A nanobody against the glycine cleavage system H protein

The starting design is a nanobody (VHH) of 114 residues, modelled against the strands and neighboring loops of a fungal (Dikarya) glycine cleavage system H protein. All structures and binding effects described here are computed, and none has been measured.

Target sequence: MLRTAIRPIARTATLAHRQTLIRAPFPALTRSVVTKRYTVEHEWVAFDDSTGLGTIGITDYAQKALGDVVYVEVSEQGTQVAKGEEMGAVESVKAASDIFAPVGGQIAEVNEALEDQPDLLNKSPEQDAMSTCAGWLAKIKLSNPGEFDELLNEDAYKAHCAGSEEAS

Starting design: QVQLVETGGGLVQPGGSLRLSCTASGFTFSKYYMTWYRQAPGKQRELVAVIGSKGGRANYTDSVRGRFTISRDNTKNMVYLQMNSLKPEDTAVYYCNVRSSESWGQGTQVTVSS

Here is the predicted structure of the unmutated complex.
Amino acid sequence: MLRTAIRPIARTATLAHRQTLIRAPFPALTRSVVTKRYTVEHEWVAFDDSTGLGTIGITDYAQKALGDVVYVEVSEQGTQVAKGEEMGAVESVKAASDIFAPVGGQIAEVNEALEDQPDLLNKSPEQDAMSTCAGWLAKIKLSNPGEFDELLNEDAYKAHCAGSEEAS
Amino acid sequence: QVQLVETGGGLVQPGGSLRLSCTASGFTFSKYYMTWYRQAPGKQRELVAVIGSKGGRANYTDSVRGRFTISRDNTKNMVYLQMNSLKPEDTAVYYCNVRSSESWGQGTQVTVSS
């Protein structure tokens, strides 16, 4: 049996490369900056500083380690979570992993498409577009935006992943 | 500590049915999704079915979809696998498990043979 017990990614995370969302230059009266950061548990956060919302997902590194995803569970909209608290789980044909809240706050939105299409986590793990083909997990209204600043940037995440691969 | 006890296996003819049960203890059962796995001799353990913590969402591996039904009773801390239209390739030891647990029960043998 290889339900690796295995929370094989649960405590380490770095994404292979940074994704930065692009802002329009002729915009609205308000300007937003969306910045992406990562956890050692292979979650990403795309934080929009104008709304205080962080979009949450798992990294491409994480979905490759999991294999084909067959079930996704995320805490309900309205739930308060603390940074590092379990907020969901992913089951694949090869492994299972907990999802930990990368930042604390209230879950403002969940990606309901994952109920019917859990493989979106494999196909589009780092997409946070409004498309129904995007594999984001949830959006959190951050209680403390400073927690986002504690997360790994892309370079630090890449280094983390490289170290984890050598150790395994 | 997590304890899982599987029952309900047996010898059955092709096309027959069995209902497996799993009694769970040592954790807050209603909080977690549950899974069934199976392992045939000389093969790796493989996922069969998964059911969400509230019992409303379920998914299956392709080889059993439409034939097997996973269910749960959170008042009894039990998860079930109804297996219909059994085939010889379903012969395996069946295990339930909770989420990411490393704790396994002894499993229950299902043998499909004419």

Residues are numbered sequentially along each chain, without an antibody numbering scheme.

The site is a hydrophobic patch, formed by target V70, Y71 and A89, among many acidic side chains. From the binder's CDR1, Y33 lies against target Y71, A89 and E91 and hydrogen-bonds to E91, while T35 rests on the same glutamate. In the framework, Y37 also bonds to target E91, and L47 covers target V70.

In CDR2, binder V50 leans on target Y71, and binder R57 and N59 hydrogen-bond to the backbone of target V72 and V70, respectively. Salt bridges join binder K54 to target E76, binder R57 to target E115, and R99 of CDR3 to target E86 and D98. Each candidate is built from, and compared with, the best design so far, called the working design.

1. Variant G52A behaves in the model as an improved binder. The CDR2 glycine grazes target Y71 and E73, and alanine only brushes Y71, but binder R57 gains a hydrogen bond to that tyrosine. The methyl group may help by settling the loop, since it adds little contact itself. G52A enters the working design.

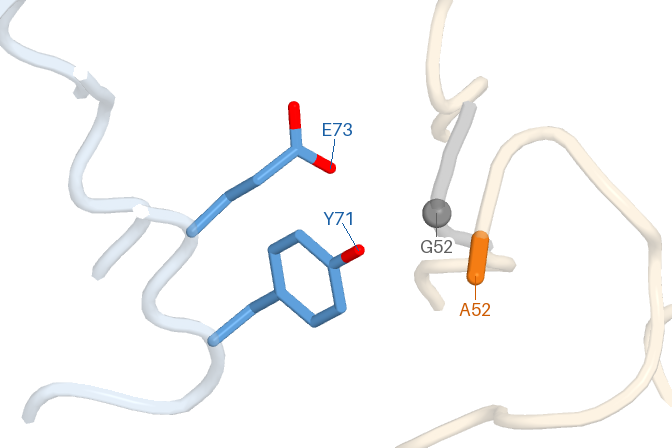
G52A beside target Y71 and E73, with the old side chain in gray, the new one in orange and target residues in blue. Dashes in these pictures mark polar contacts in a single prediction; only those that persist from model to model count as bonds in the text.

2. Incorporating N59D is predicted to reduce affinity sharply. The CDR2 asparagine rests on target V70 and hydrogen-bonds to its backbone, whereas the aspartate variant finds no reliable pose. Aspartate has nearly the same shape, so the likely causes are the lost amide donor and a negative charge brought to an acidic surface. N59 stays.

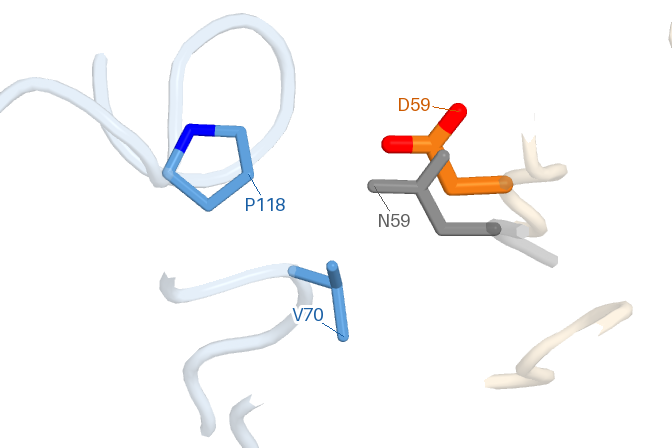
N59D with target V70 and P118.

3. Taken on its own, S100H appears to favor binding in the model. The CDR3 serine makes only glancing contact with target E91 and A96. Histidine reaches farther, laying its ring against target A96 and S97 and hydrogen-bonding to D98, which plausibly accounts for the gain. The working design now carries G52A+S100H.

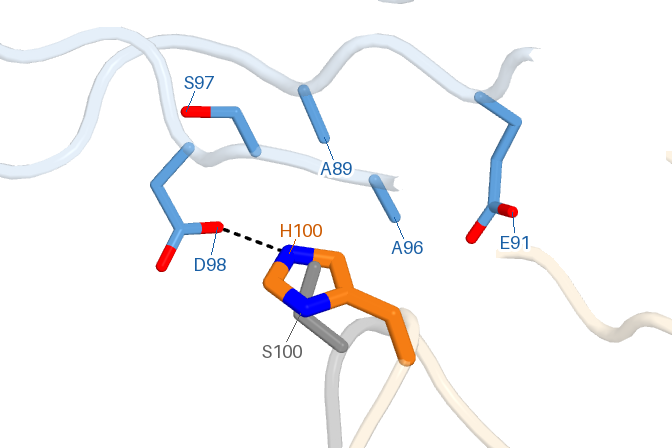
S100H among target A89, E91, A96, S97 and D98.

4. Variant A52I is modelled as a severely compromised binder. Alanine just reaches target Y71, and with isoleucine there is no dependable placement of the nanobody. A light contact need not mean spare room: the larger side chain may crowd the tyrosine or distort CDR2. Alanine is retained.

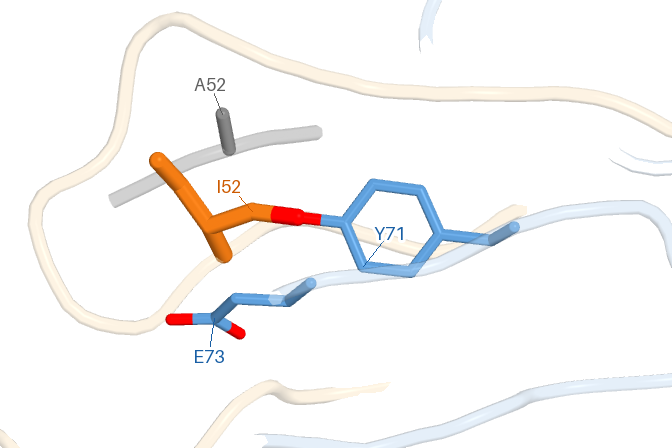
A52I next to target Y71 and E73.

5. Incorporating A52V is expected to reduce affinity greatly. Valine is smaller than isoleucine, yet putting it in place of the alanine beside target Y71 also leaves the complex without a convincing pose. Both residues branch at the beta carbon, suggesting that this position tolerates little bulk close to the backbone. The mutation is dropped.

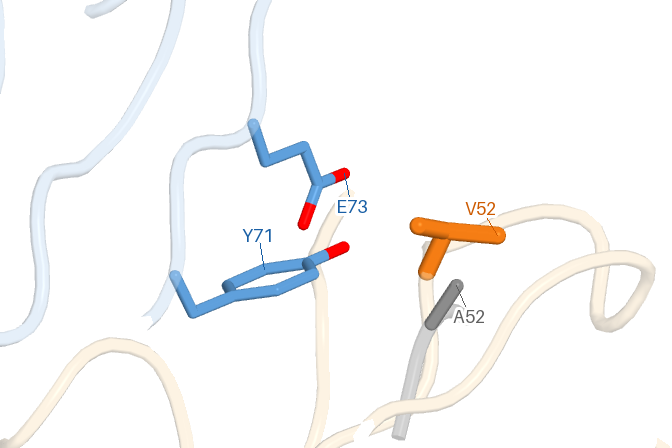
A52V next to target Y71 and E73.

6. Taken together, T35D+S53P+R57H+R99W appear strongly to disfavor predicted binding. No trustworthy pose emerges. The set removes the arginine that holds target Y71 and E115 and the one that pairs with target E86 and D98. It also places an acid where threonine touches target E91, and a rigid proline in CDR2 near target E73. Any of these could be responsible, and none is kept.

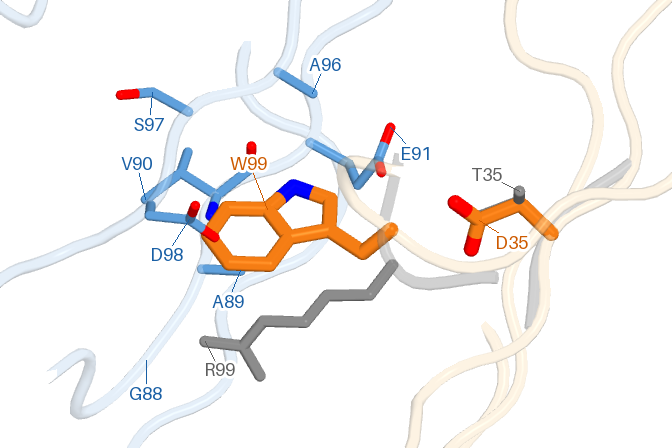
R99W and T35D, laid onto the earlier design's pose, near target A89, E91 and D98.

7. Variant Y33G behaves computationally as a much poorer binder. The CDR1 tyrosine spans target Y71, E73, A89 and E91 and hydrogen-bonds to the last. Glycine has no side chain to offer, and the model cannot settle on a binding mode, which suggests that position 33 anchors the interface. The working design is unchanged.

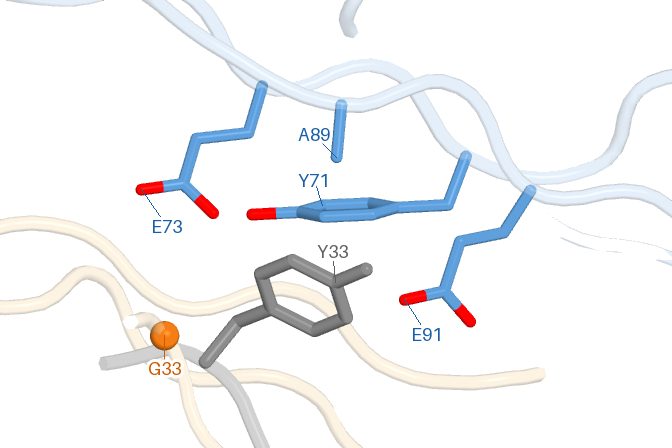
Y33G facing target Y71, E73, A89 and E91.

8. Incorporating Y33I+V50I+S53M+H100Y is predicted to cut affinity heavily. Isoleucine at 33 cannot reproduce the hydrogen bond to target E91. The other mutations add bulk beside target Y71 and E73 and replace the histidine bonded to target D98. With no reliable pose, their effects cannot be separated, and the candidate is set aside.

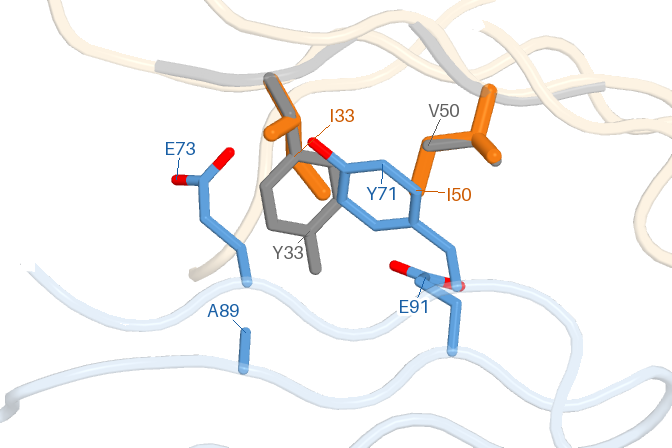
Y33I and V50I, laid onto the earlier design's pose, with target Y71, E73, A89 and E91.

9. By itself, R99Y appears to be highly unfavorable for modelled binding. The CDR3 arginine forms salt bridges with target E86 and D98, bonds to the backbone of G88 and lies on A89. The tyrosine variant has no well-defined pose, probably because a neutral ring cannot replace a flexible cation between carboxylates. R99 remains.

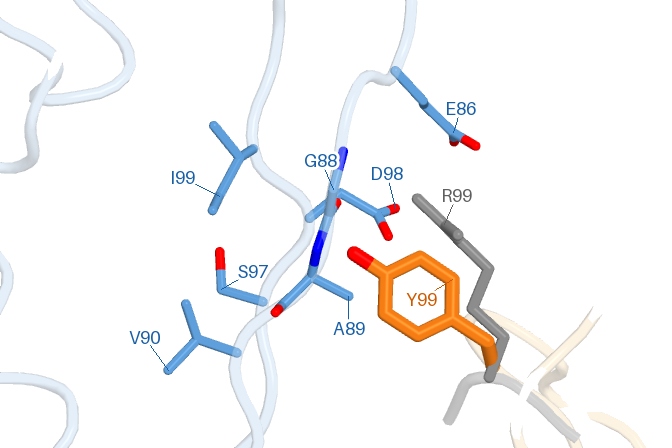
R99Y, laid onto the earlier design's pose, near target E86, G88, A89 and D98.

10. Variant Y33R+I51T+A52L+H100F is computed to be a badly compromised binder. It yields no credible pose. Leucine at 52, beside target Y71, is a suspect given the earlier results with larger residues there, and phenylalanine at 100 cannot hydrogen-bond to target D98. Binder I51 has no steady target contact but may support CDR2. The effect of exchanging the anchoring tyrosine for arginine cannot be read from this mixture, which is discarded.

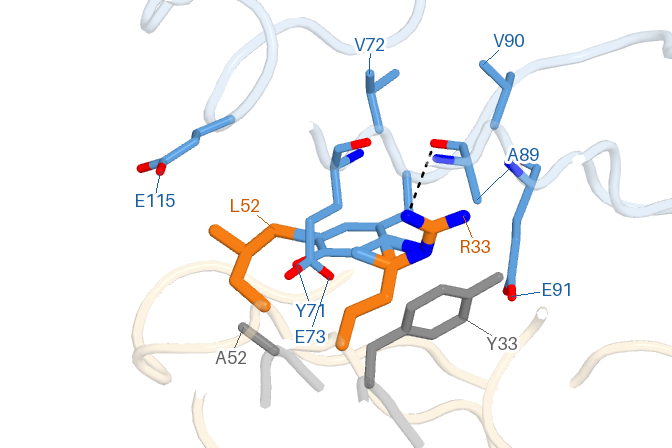
Y33R and A52L with target Y71, E73, A89 and E91.

11. Incorporating N59T is expected to weaken affinity substantially. Threonine only skims target V70 and Y71 and loses the asparagine's backbone hydrogen bond. Binder T35 also leaves target E91, and binder L47 gives up the packing and main-chain hydrogen bond it has with target V93 in the working design. New bonds from binder S53 to target E73 do not compensate. Position 59 seems to need the reach of the amide as well as its donor, and asparagine stays.

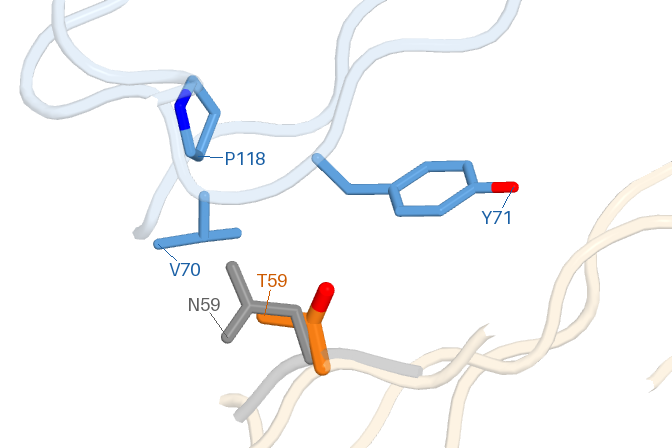
N59T with target V70, Y71 and P118.

12. As a group, Y33K+I51V+A52S+N59D appear strongly to disfavor binding in the model. No dependable pose is found. N59D, which removes the amide bonded to target V70, is very damaging alone and could suffice here. The candidate therefore says little about lysine facing target E91, serine beside target Y71 or valine at 51, and it is not adopted.

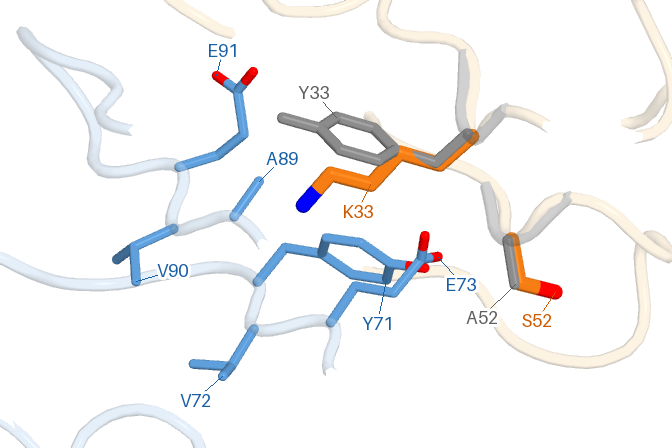
Y33K and A52S, laid onto the earlier design's pose, near target Y71, E73 and E91.

13. Variant Y33R+G55E+G56D+H100S is predicted to be an improved binder. Arginine at 33 still lies against target Y71 and E91 and now forms salt bridges with E73 and E91, chemistry well suited to an aromatic ring flanked by acids. The restored S100 hydrogen-bonds to target E91 in place of the histidine's contacts around D98, while the new CDR2 acids make no steady contact with the target.

Elsewhere, binder L47 gains packing on target S92, binder T35 leaves target E91, and binder R99 releases target G88 and D98. The new salt bridges are a plausible source of the gain, but no mutation is tested separately. The working design becomes Y33R+G52A+G55E+G56D relative to the start.

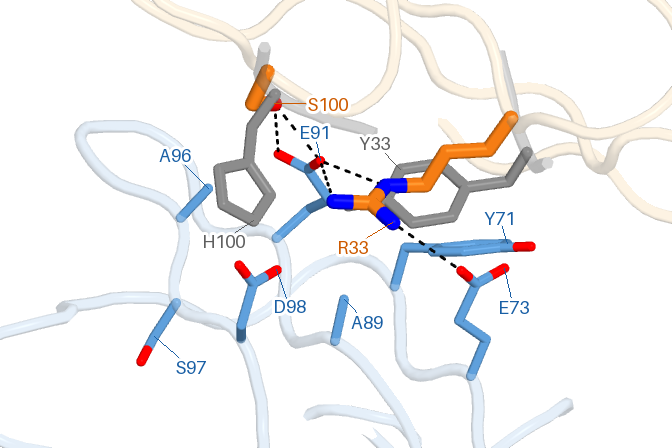
Y33R and H100S with target Y71, E73, E91, A96 and D98.

14. Incorporating K31E is predicted to leave affinity about the same. Neither lysine nor glutamate at this CDR1 position touches the target consistently. Even against an acidic partner, a charge reversal seems to matter little when it lies outside the interface. The working design keeps K31.

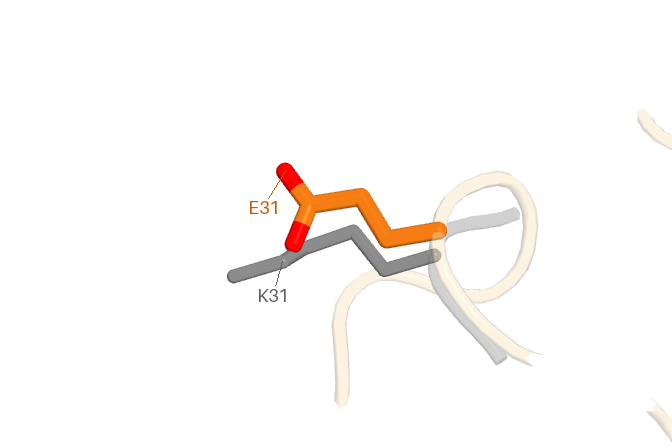
K31E, with no target residue close enough to be drawn.

15. In combination, R33Y+V50I+R57K+N59H appear to disfavor modelled binding markedly. Tyrosine at 33 regains its earlier contacts but gives up the salt bridges to target E73 and E91, and isoleucine at 50 touches E91 as well as Y71. Lysine at 57 pairs with target E115 but loses the hydrogen bonds to Y71 and the V72 backbone. Histidine at 59 rests on target V70 without bonding to its backbone.

The pose shifts, and binder L47 lets go of target V70, S92 and V93, while binder S53 and R99 pick up target E73 and G88, respectively. A weaker hold on the target's backbone may contribute, though no single mutation can be blamed. The set is rejected.

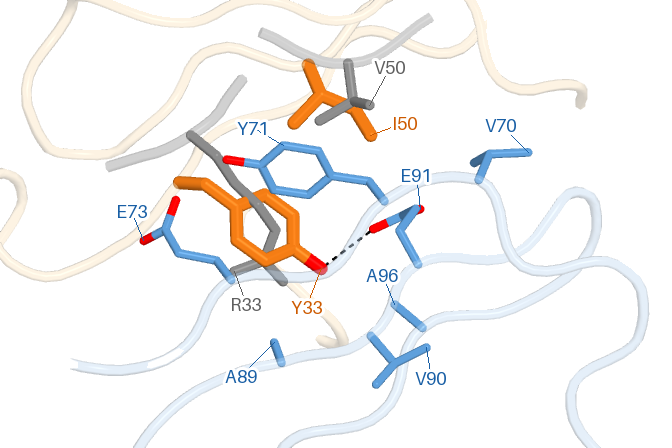
R33Y and V50I with target V70, Y71, E73, A89 and E91.

16. Variant R33N behaves in the model as a greatly weakened binder. Asparagine is short and neutral, and probably can neither cover target Y71 nor span E73 and E91 as arginine does. As with glycine here, no reliable pose remains. R33 is kept.

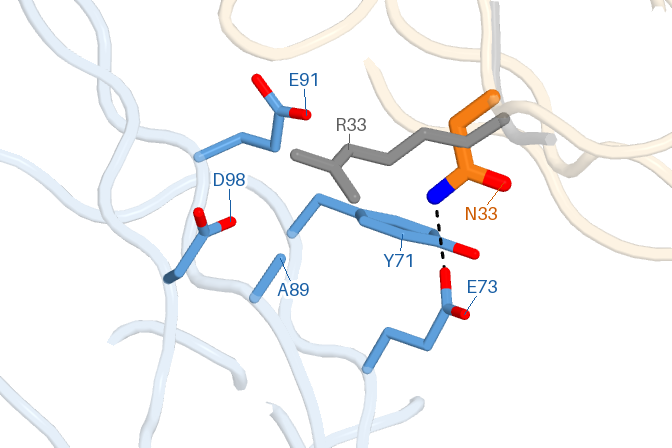
R33N facing target Y71, E73, A89 and E91.

17. Incorporating R33Y+E55K+A58K+S101T is expected to lower affinity steeply. The pose shifts, and tyrosine at 33 contacts target Y71 and A89 and hydrogen-bonds to E91, without the arginine's salt bridges. Binder positions 55, 58 and 101 have no steady target contact before or after. Because tyrosine serves in earlier working designs, its return may not explain so large a loss, and indirect effects on the loops are possible. None of these mutations is carried forward.

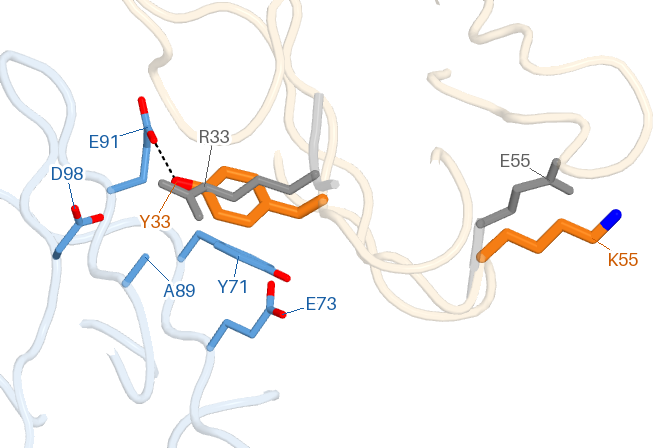
R33Y and E55K, with target Y71, E73, A89 and E91.

18. Taken on its own, R57S appears to disfavor predicted binding. Arginine lies along target Y71 and E115 and hydrogen-bonds to Y71 and the V72 backbone. Serine makes no lasting contact, presumably for lack of reach, and the salt bridge from binder K54 to target E76 also disappears. The loss is clear, though milder than those from single mutations at 33, 59 or 99. R57 stays.

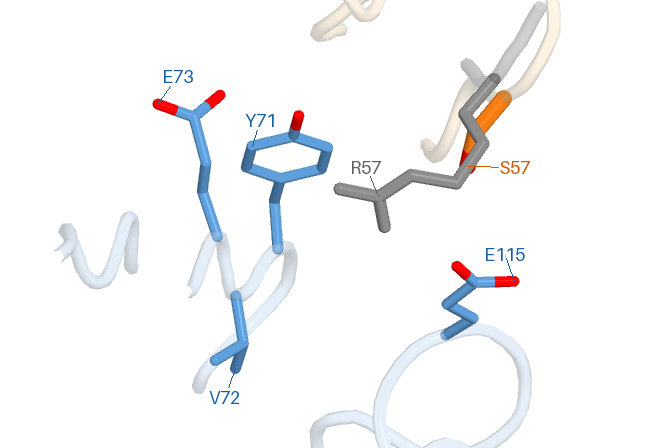
R57S with target Y71, V72, E73 and E115.

The best design overall is candidate 13, which differs from the start by Y33R+G52A+G55E+G56D. It is predicted to bind far better than the starting design, and its modelled interface is of moderate confidence.

Final design: QVQLVETGGGLVQPGGSLRLSCTASGFTFSKYRMTWYRQAPGKQRELVAVIASKEDRANYTDSVRGRFTISRDNTKNMVYLQMNSLKPEDTAVYYCNVRSSESWGQGTQVTVSS

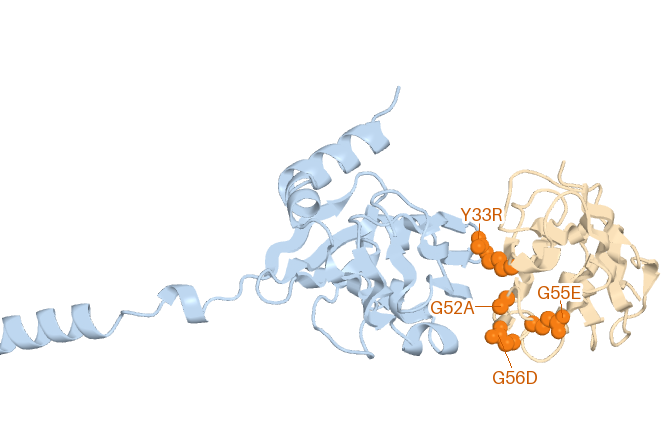
The whole final complex, with the target in pale blue, the binder in pale orange and the side chains that differ from the start as orange spheres.

Against this target, the predictions favor long, positively charged or hydrogen-bonding side chains set around a close fit on target V70 and Y71. Binder position 33 needs a large residue that can lie on Y71 and bond to E91. Tyrosine serves, and the best design uses arginine, which also pairs with E73. Arginine is preferred at binder 99, facing target E86, and at 57, along target Y71 and V72. Asparagine at binder 59 holds the target's V70 backbone, and alanine is the best residue tried at 52.

Supporting contacts in the best model come from binder Y37 and S100 on target E91, binder V50 on target Y71, and binder K54 on target E76. Framework L47 covers target V70, S92 and V93, with binder T61 also against V93. Histidine at binder 100 is favored over serine in the one direct comparison, made with tyrosine at 33, although the best design does without it.

The predictions argue against short side chains at binder 33 or 57, branched bulk at 52, aspartate or threonine at 59, and an aromatic replacement for R99. Positive charge seems useful where it meets a particular target carboxylate, while acids are tolerated at binder positions 31, 55 and 56, which make no steady contact with the target.